# Reading the interface between a minibinder and an N-acetyltransferase domain

The target was an N-acetyltransferase domain-containing protein from Pseudomonadota, and the sequence used may represent one domain of it. The binding site combined the face of a helix with neighbouring strand and loop residues.

Target sequence: MTPPNTQTAVVHDAANHRFTTHVDGYEGYVEYDMDGDVLVILHTIVPAEIGGRGIGAALTAAVLRHAREHALKIRPVCSYASAYMKRHPEYADLLAPGVSDLG

Starting minibinder, 86 residues: QARREIIRLVRGREVSVREVADLANEELGKYGLPHYEVVREALDEGKVDEARELLVLIARQESESPRVARIQRRAARRVLERLRAQ

Modelled complex:
Amino acid sequence: MTPPNTQTAVVHDAANHRFTTHVDGYEGYVEYDMDGDVLVILHTIVPAEIGGRGIGAALTAAVLRHAREHALKIRPVCSYASAYMKRHPEYADLLAPGVSDLG
Amino acid sequence: QARREIIRLVRGREVSVREVADLANEELGKYGLPHYEVVREALDEGKVDEARELLVLIARQESESPRVARIQRRAARRVLERLRAQ
Repeated sequence: MTPPNTQTAVVHDAANHRFTTHVDGYEGYVEYDMDGDVLVILHTIVPAEIGGRGIGAALTAAVLRHAREHALKIRPVCSYASAYMKRHPEYADLLAPGVSDLG
Repeated sequence: QARREIIRLVRGREVSVREVADLANEELGKYGLPHYEVVREALDEGKVDEARELLVLIARQESESPRVARIQRRAARRVLERLRAQ
């Protein structure tokens, strides 16, 4: 068990259009693109070594919080992000105009 | 194709949603793609009907990235093969 003095932190690497986190020496990330004020979620990557531990959810929640704080809308192109938002309707207001419903 | 067959089996309750999700997570996890982890999360909360619909949603979608789309198609074929090998 890792010491409690650290939390899984999500870092916004704006230069590379990624939200990243490091867990147990592995890196998970969300890759995005910007289309005006729309943040387009392209890929969610969580190495198998840290899979099943809520890393994808933590990354996606950080992206959505960032979008809310910065008055951005979300286009969830990535299958994980799309399914996550369907499961979390409290974020439905962030969906960009013209987004096909989440399925 | 394999994704459509998996969807038919899941909707017809001919295969376990958990088994399909576990196999899909294993196959996609080789590439770091956590697409079906949300299905397992719903199952862990006891929400089988929601999990089934999430599985169908994810299986119907194809990435705009050609590389990811190829991985998704390969993973679906592998999942179907493994389901049929039981």

The target's helix ran through Ser79, Tyr80, Ser82, Ala83, Tyr84, Lys86 and Arg87. Beside it, the strand residues His43 to Ile45 led into a loop containing Val46 to Gly52. The binder faced this surface with its third and fourth helices and nearby loops.

Every structure and effect on binding described here was computed, not measured. Each mutant was made from, and compared with, the best design up to that point, called the reference.

## Around the target's helix and adjoining loop

The first change was Gln61Thr, in a binder loop where the glutamine hydrogen-bonded to the target's Ser79 and Ser82. The mutant scored below the reference and was dropped. It could not be placed reliably on the target, but threonine was probably too short to reach both serines.

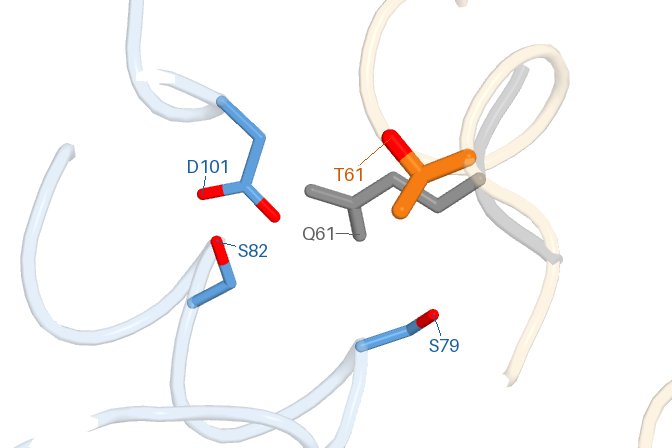
Gln61Thr near the target's Ser79, Ser82 and Asp101, with the old side chain in gray, the new one in orange and target residues in blue. Only one of the repeated predictions is pictured each time, with dashes for its possible hydrogen bonds; the text counts only contacts that most of the models share.

Pro34Thr altered a residue in binder helix 3 that rested against the target's Thr44, Val46 and Tyr80. The modelled interaction got much weaker, and no trustworthy pose emerged. Proline offers a compact nonpolar ring and restrains the backbone, and either property may have mattered.

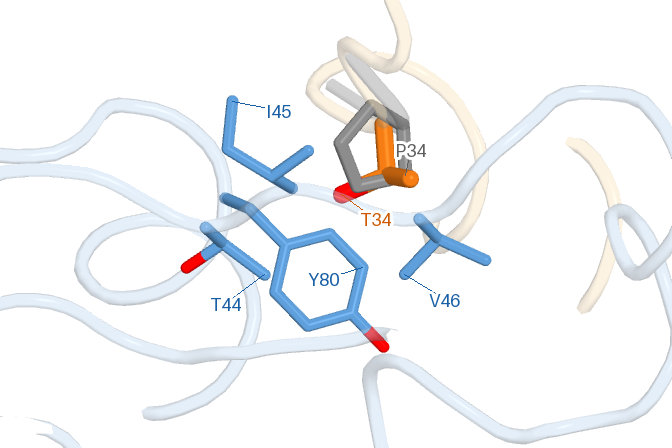
Pro34Thr, laid onto the earlier design's pose, with the target's Thr44, Ile45, Val46 and Tyr80.

One turn along, Glu37Asp shortened a side chain that hydrogen-bonded to the backbone of the target's Gly52. This mutant was a poorer predicted binder, and its placement was uncertain. Because the charge was preserved, the likely cost was shorter reach or aspartate's lower preference for helices.

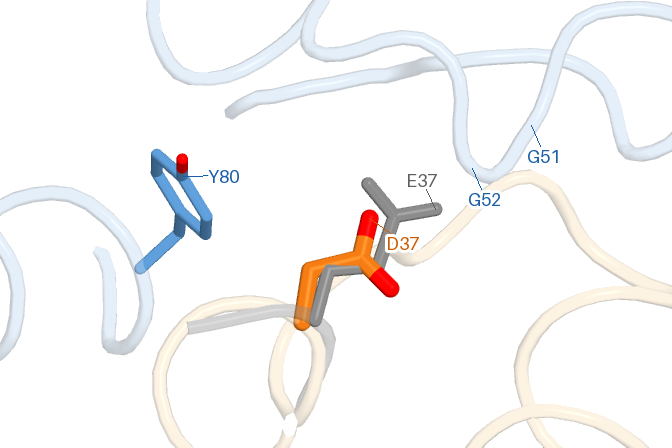
Glu37Asp with the target's Gly51, Gly52 and Tyr80.

Val38Ile added one carbon to a helix 3 residue lying against the target's Arg87. The mutant scored above the reference and replaced it. Ile38 reached the target's Ala83 and Tyr84 as well as Arg87, suggesting that it filled spare room. Elsewhere, binder Leu57 gained contact with target Ser82, while binder Pro34 lost contact with target Tyr80.

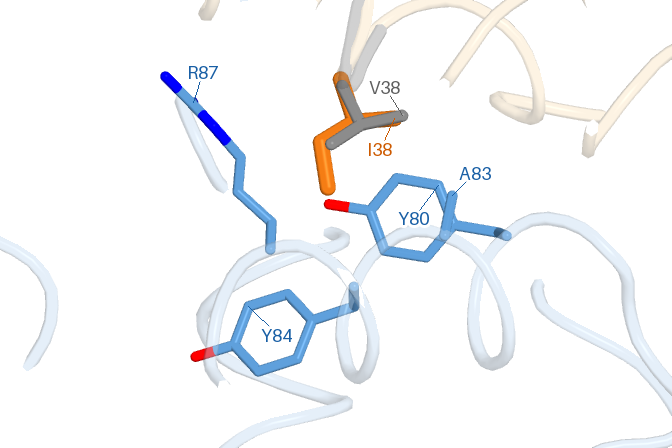
Val38Ile with the target's Tyr80, Ala83, Tyr84 and Arg87.

## The edge near the target's His43 and Val77

Val68Gly removed a side chain in binder helix 5 that only grazed the target's His43. The change was predicted to be harmless, but brought no gain and was not kept. Gly68 made no lasting contact, and binder Leu57 parted from target Ser82. The valine apparently contributed little.

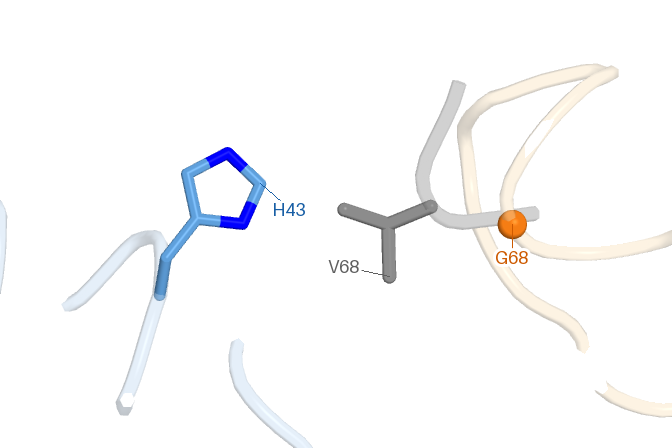
Val68Gly beside the target's His43.

Glu64Arg reversed the charge of a binder loop residue that leaned on the target's Val77. The mutant scored about level with the reference, which retained Glu64. The arginine found no steady partner, so neither the negative charge nor the Val77 contact seemed essential.

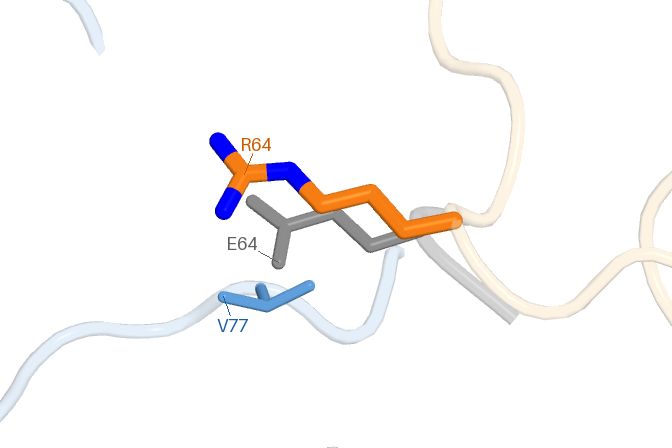
Glu64Arg beside the target's Val77.

## Around the target's Arg87

Ala42Val enlarged a helix 3 residue that made only glancing contact with the target's Arg87. The result was a far poorer predicted binder with no dependable pose. A branched side chain may have crowded its neighbours or strained the helix.

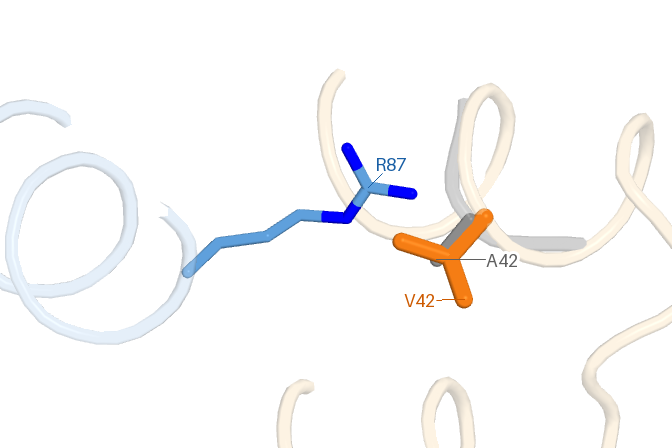
Ala42Val near the target's Arg87.

Next door, Glu41Val replaced a glutamate that lightly touched the target's Gly54, Tyr80 and Arg87. The modelled interaction got weaker. Val41 brushed only Arg87, binder His35 gained a hydrogen bond to target Ser79, and binder Leu57 lost touch with target Ser82. Removing a negative charge near the arginine was a plausible cause.

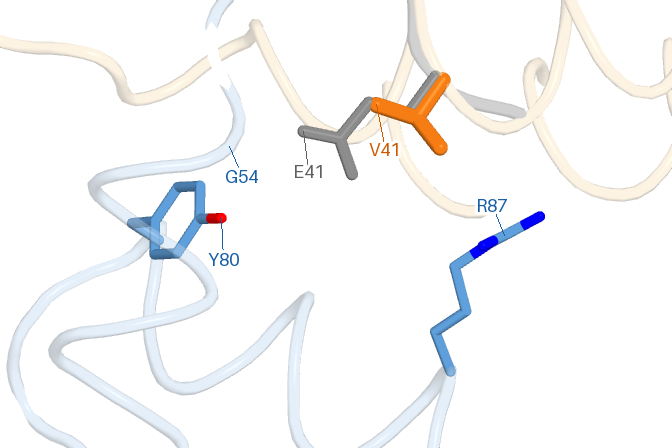
Glu41Val with the target's Gly54, Tyr80 and Arg87.

Glu45Trp put a large aromatic group into helix 3, where the glutamate formed a salt bridge with the target's Arg87. This mutant scored far below the reference and could not be positioned with confidence. Tryptophan can stack against arginine, but here that apparently could not replace the charge pair.

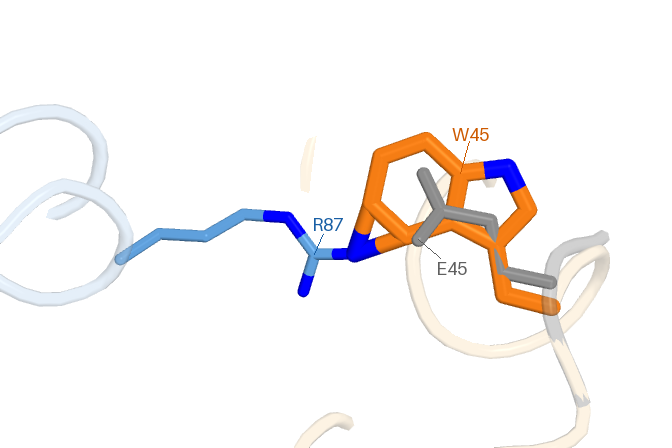
Glu45Trp near the target's Arg87.

In binder helix 4, Leu54Asp exchanged a leucine nestled against the target's Ala83, Lys86 and Arg87 for a short acid. The change was predicted to be very harmful, and the bound arrangement was unresolved. Lysine and arginine have long hydrocarbon stems beneath their charged tips, which probably suited leucine better.

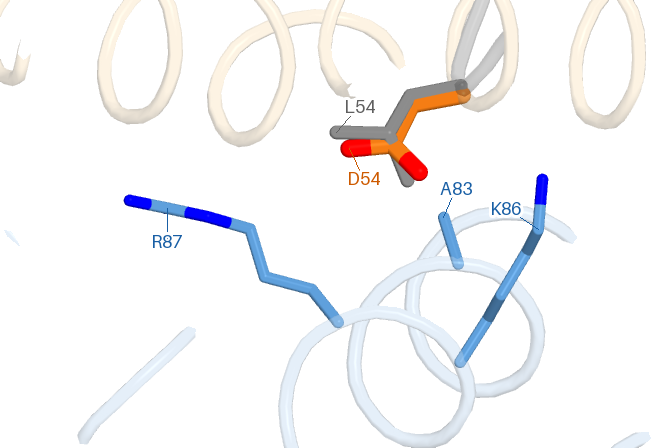
Leu54Asp with the target's Ala83, Lys86 and Arg87.

Glu45Tyr substituted a smaller, more polar aromatic than tryptophan for the glutamate paired with the target's Arg87. The modelled interaction got much weaker, again without a reliable pose. Together, the two aromatics pointed to the lost salt bridge, although excess bulk could also explain both.

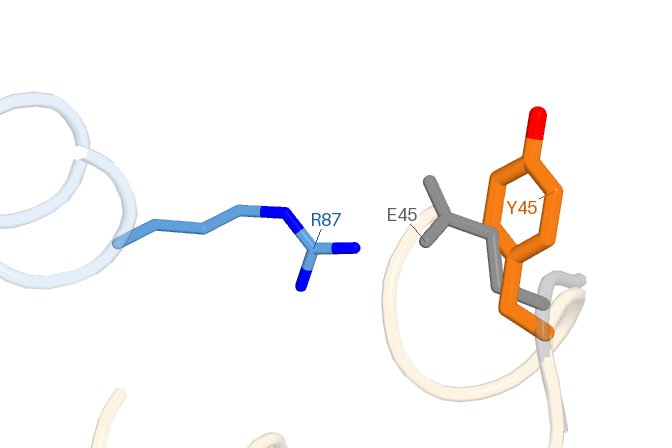
Glu45Tyr near the target's Arg87.

## Along the target's Val46 loop

Gly29Tyr added a ring to binder helix 2, where glycine scarcely reached the target's Ala48. The mutant was a better predicted binder and became the reference, now carrying Tyr29 and Ile38. The tyrosine lay across the target's Val46, Ala48 and Gly51. Covering this loop seemingly outweighed the loss of the hydrogen bond from binder Glu37 to target Gly52.

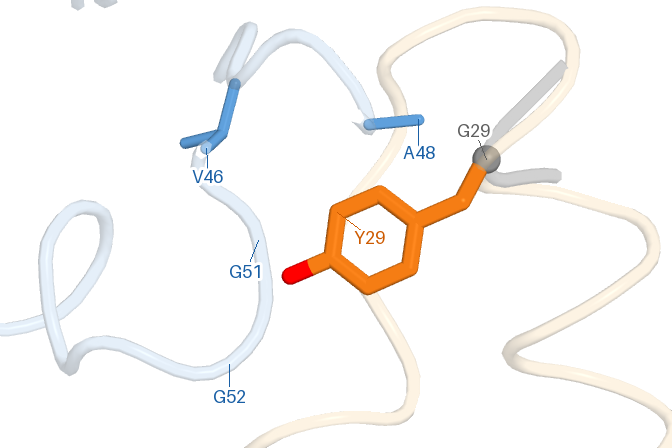
Gly29Tyr with the target's Val46, Ala48, Gly51 and Gly52.

Leu33Trp enlarged a binder loop residue that skimmed the target's Thr44, Ile45 and Val46. It scored below the reference. Tryptophan touched the same residues just as lightly. Binder His35 gained contact with target Ser79 and Tyr80, and binder Ile38 with Tyr80, but binder Tyr29 lost target Gly51. The bulk may have shifted its neighbours, though these mixed effects gave no clear explanation.

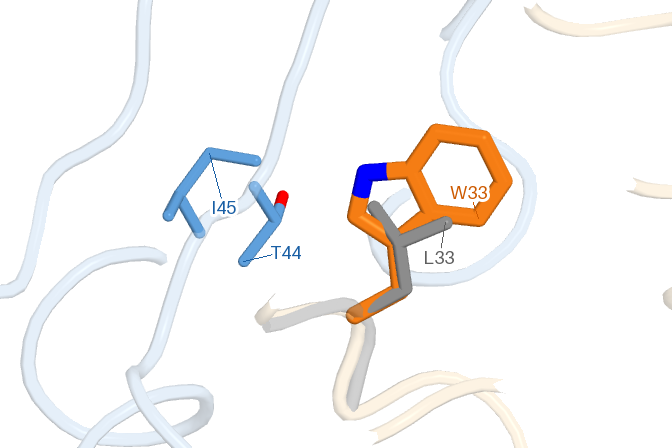
Leu33Trp with the target's Thr44 and Ile45.

## The helical face around the target's Ala83

Leu54Asp came up again, now with Tyr29 present, removing the leucine that sat against the target's Ala83, Lys86 and Arg87. The mutant was a much poorer predicted binder. This time Asp54 was modelled in a salt bridge with Arg87, while binder Leu57 lost contact with target Leu102. A new charge pair apparently could not compensate for lost nonpolar packing.

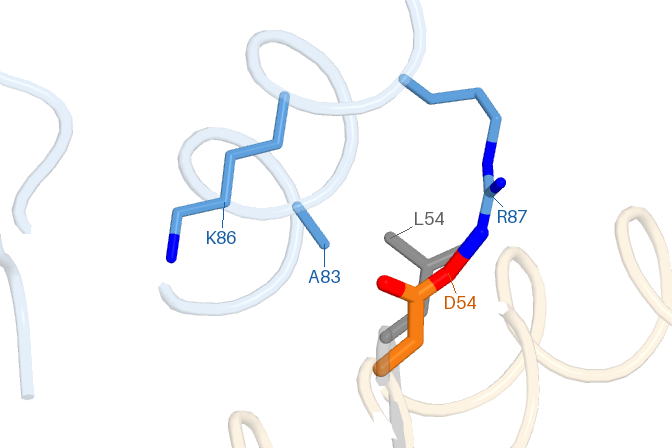
Leu54Asp with the target's Ala83, Lys86 and Arg87.

Ile38Val restored the starting residue where isoleucine contacted the target's Ala83, Tyr84 and Arg87. The reversal was predicted to be strongly harmful, so Ile38 stayed. Valine kept Ala83 and Arg87 but missed Tyr84, supporting the inference that reaching this ring was isoleucine's advantage.

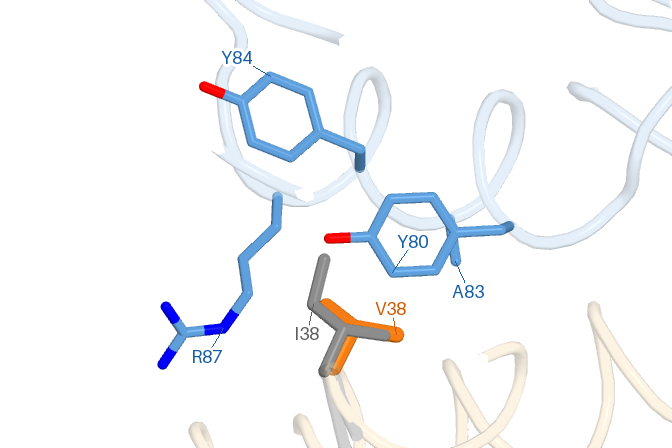
Ile38Val with the target's Tyr80, Ala83, Tyr84 and Arg87.

## Binder helix 5 and the loop before it

Ile71Glu placed a charge in helix 5, at a position with no persistent target contact. The modelled interaction got stronger, and this mutant became the reference. Glu71 had no steady partner on the target either, yet binder Pro34 regained target Tyr80, and binder His35 settled against target Ser79 and Tyr80. The effect was presumably indirect, and the contacts did not reveal how it arose.

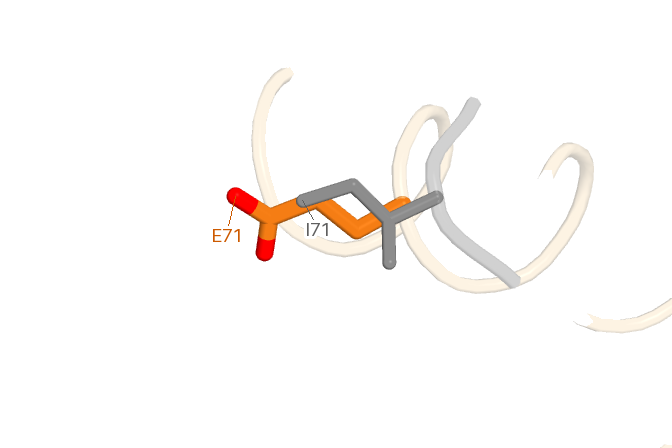
Ile71Glu, with no target residue close enough to be drawn.

Glu64Ile introduced a branched nonpolar residue where the loop glutamate now only brushed the target's Val77. The mutant scored far below the reference. Ile64 lodged against target Leu42, and binder Ile58 gained target Ser79. However, binder Pro34 and His35 both lost target Tyr80, and binder Ser65 lost its hydrogen bond to target His43. Since arginine had been tolerated in an earlier reference, a rearranged loop seemed a likelier cause than the missing negative charge.

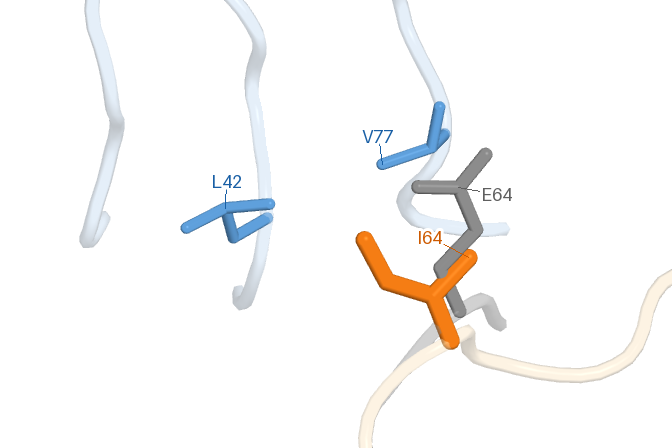
Glu64Ile with the target's Leu42 and Val77.

## The whole interface

The best design carried Gly29Tyr/Val38Ile/Ile71Glu. It was a far better predicted binder than the start, and its interface was modelled with confidence.

Final sequence: QARREIIRLVRGREVSVREVADLANEELYKYGLPHYEIVREALDEGKVDEARELLVLIARQESESPRVAREQRRAARRVLERLRAQ

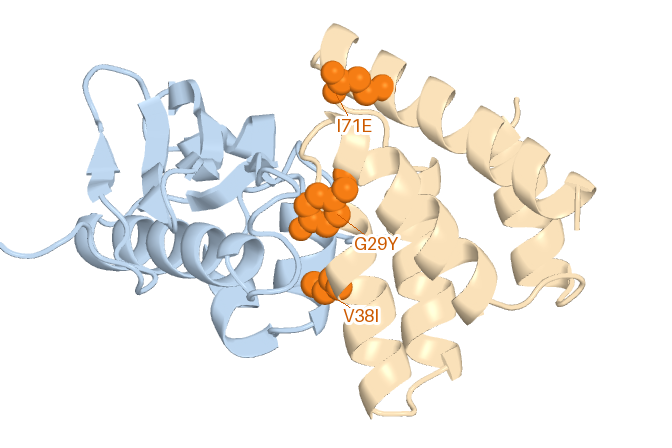
The final complex, with the target in pale blue, the binder in pale orange and the side chains of Gly29Tyr/Val38Ile/Ile71Glu as orange spheres.

Above all, the predictions favored well-fitted nonpolar side chains against the target's helix: binder Ile38 reaching Tyr84, and binder Leu54 covering Ala83, Lys86 and Arg87. Binder Leu57 and Ile58 completed that patch but were never varied. Around the target's Arg87, the predictions favored acids at binder positions 41 and 45, with the untested Glu50 supplying another salt bridge, and a small alanine at 42.

Along the target's strand and loop, the favored binder residues were an aromatic Tyr29, a rigid Pro34 and a full-length Glu37, whose hydrogen bond to target Gly52 was present in the final model. Binder Gly32 paired its backbone with target Val46. Near target Ser79 and Ser82, binder position 61 did better with a long polar glutamine, and away from the interface, position 71 did better with glutamate.

The predictions argued against shortening the binder's side chains at 37, 38 or 61, adding bulk at 33 or 42, and placing aromatics at 45 or isoleucine at 64. They also argued against trading Leu54 for aspartate, however inviting the target's nearby positive charges looked.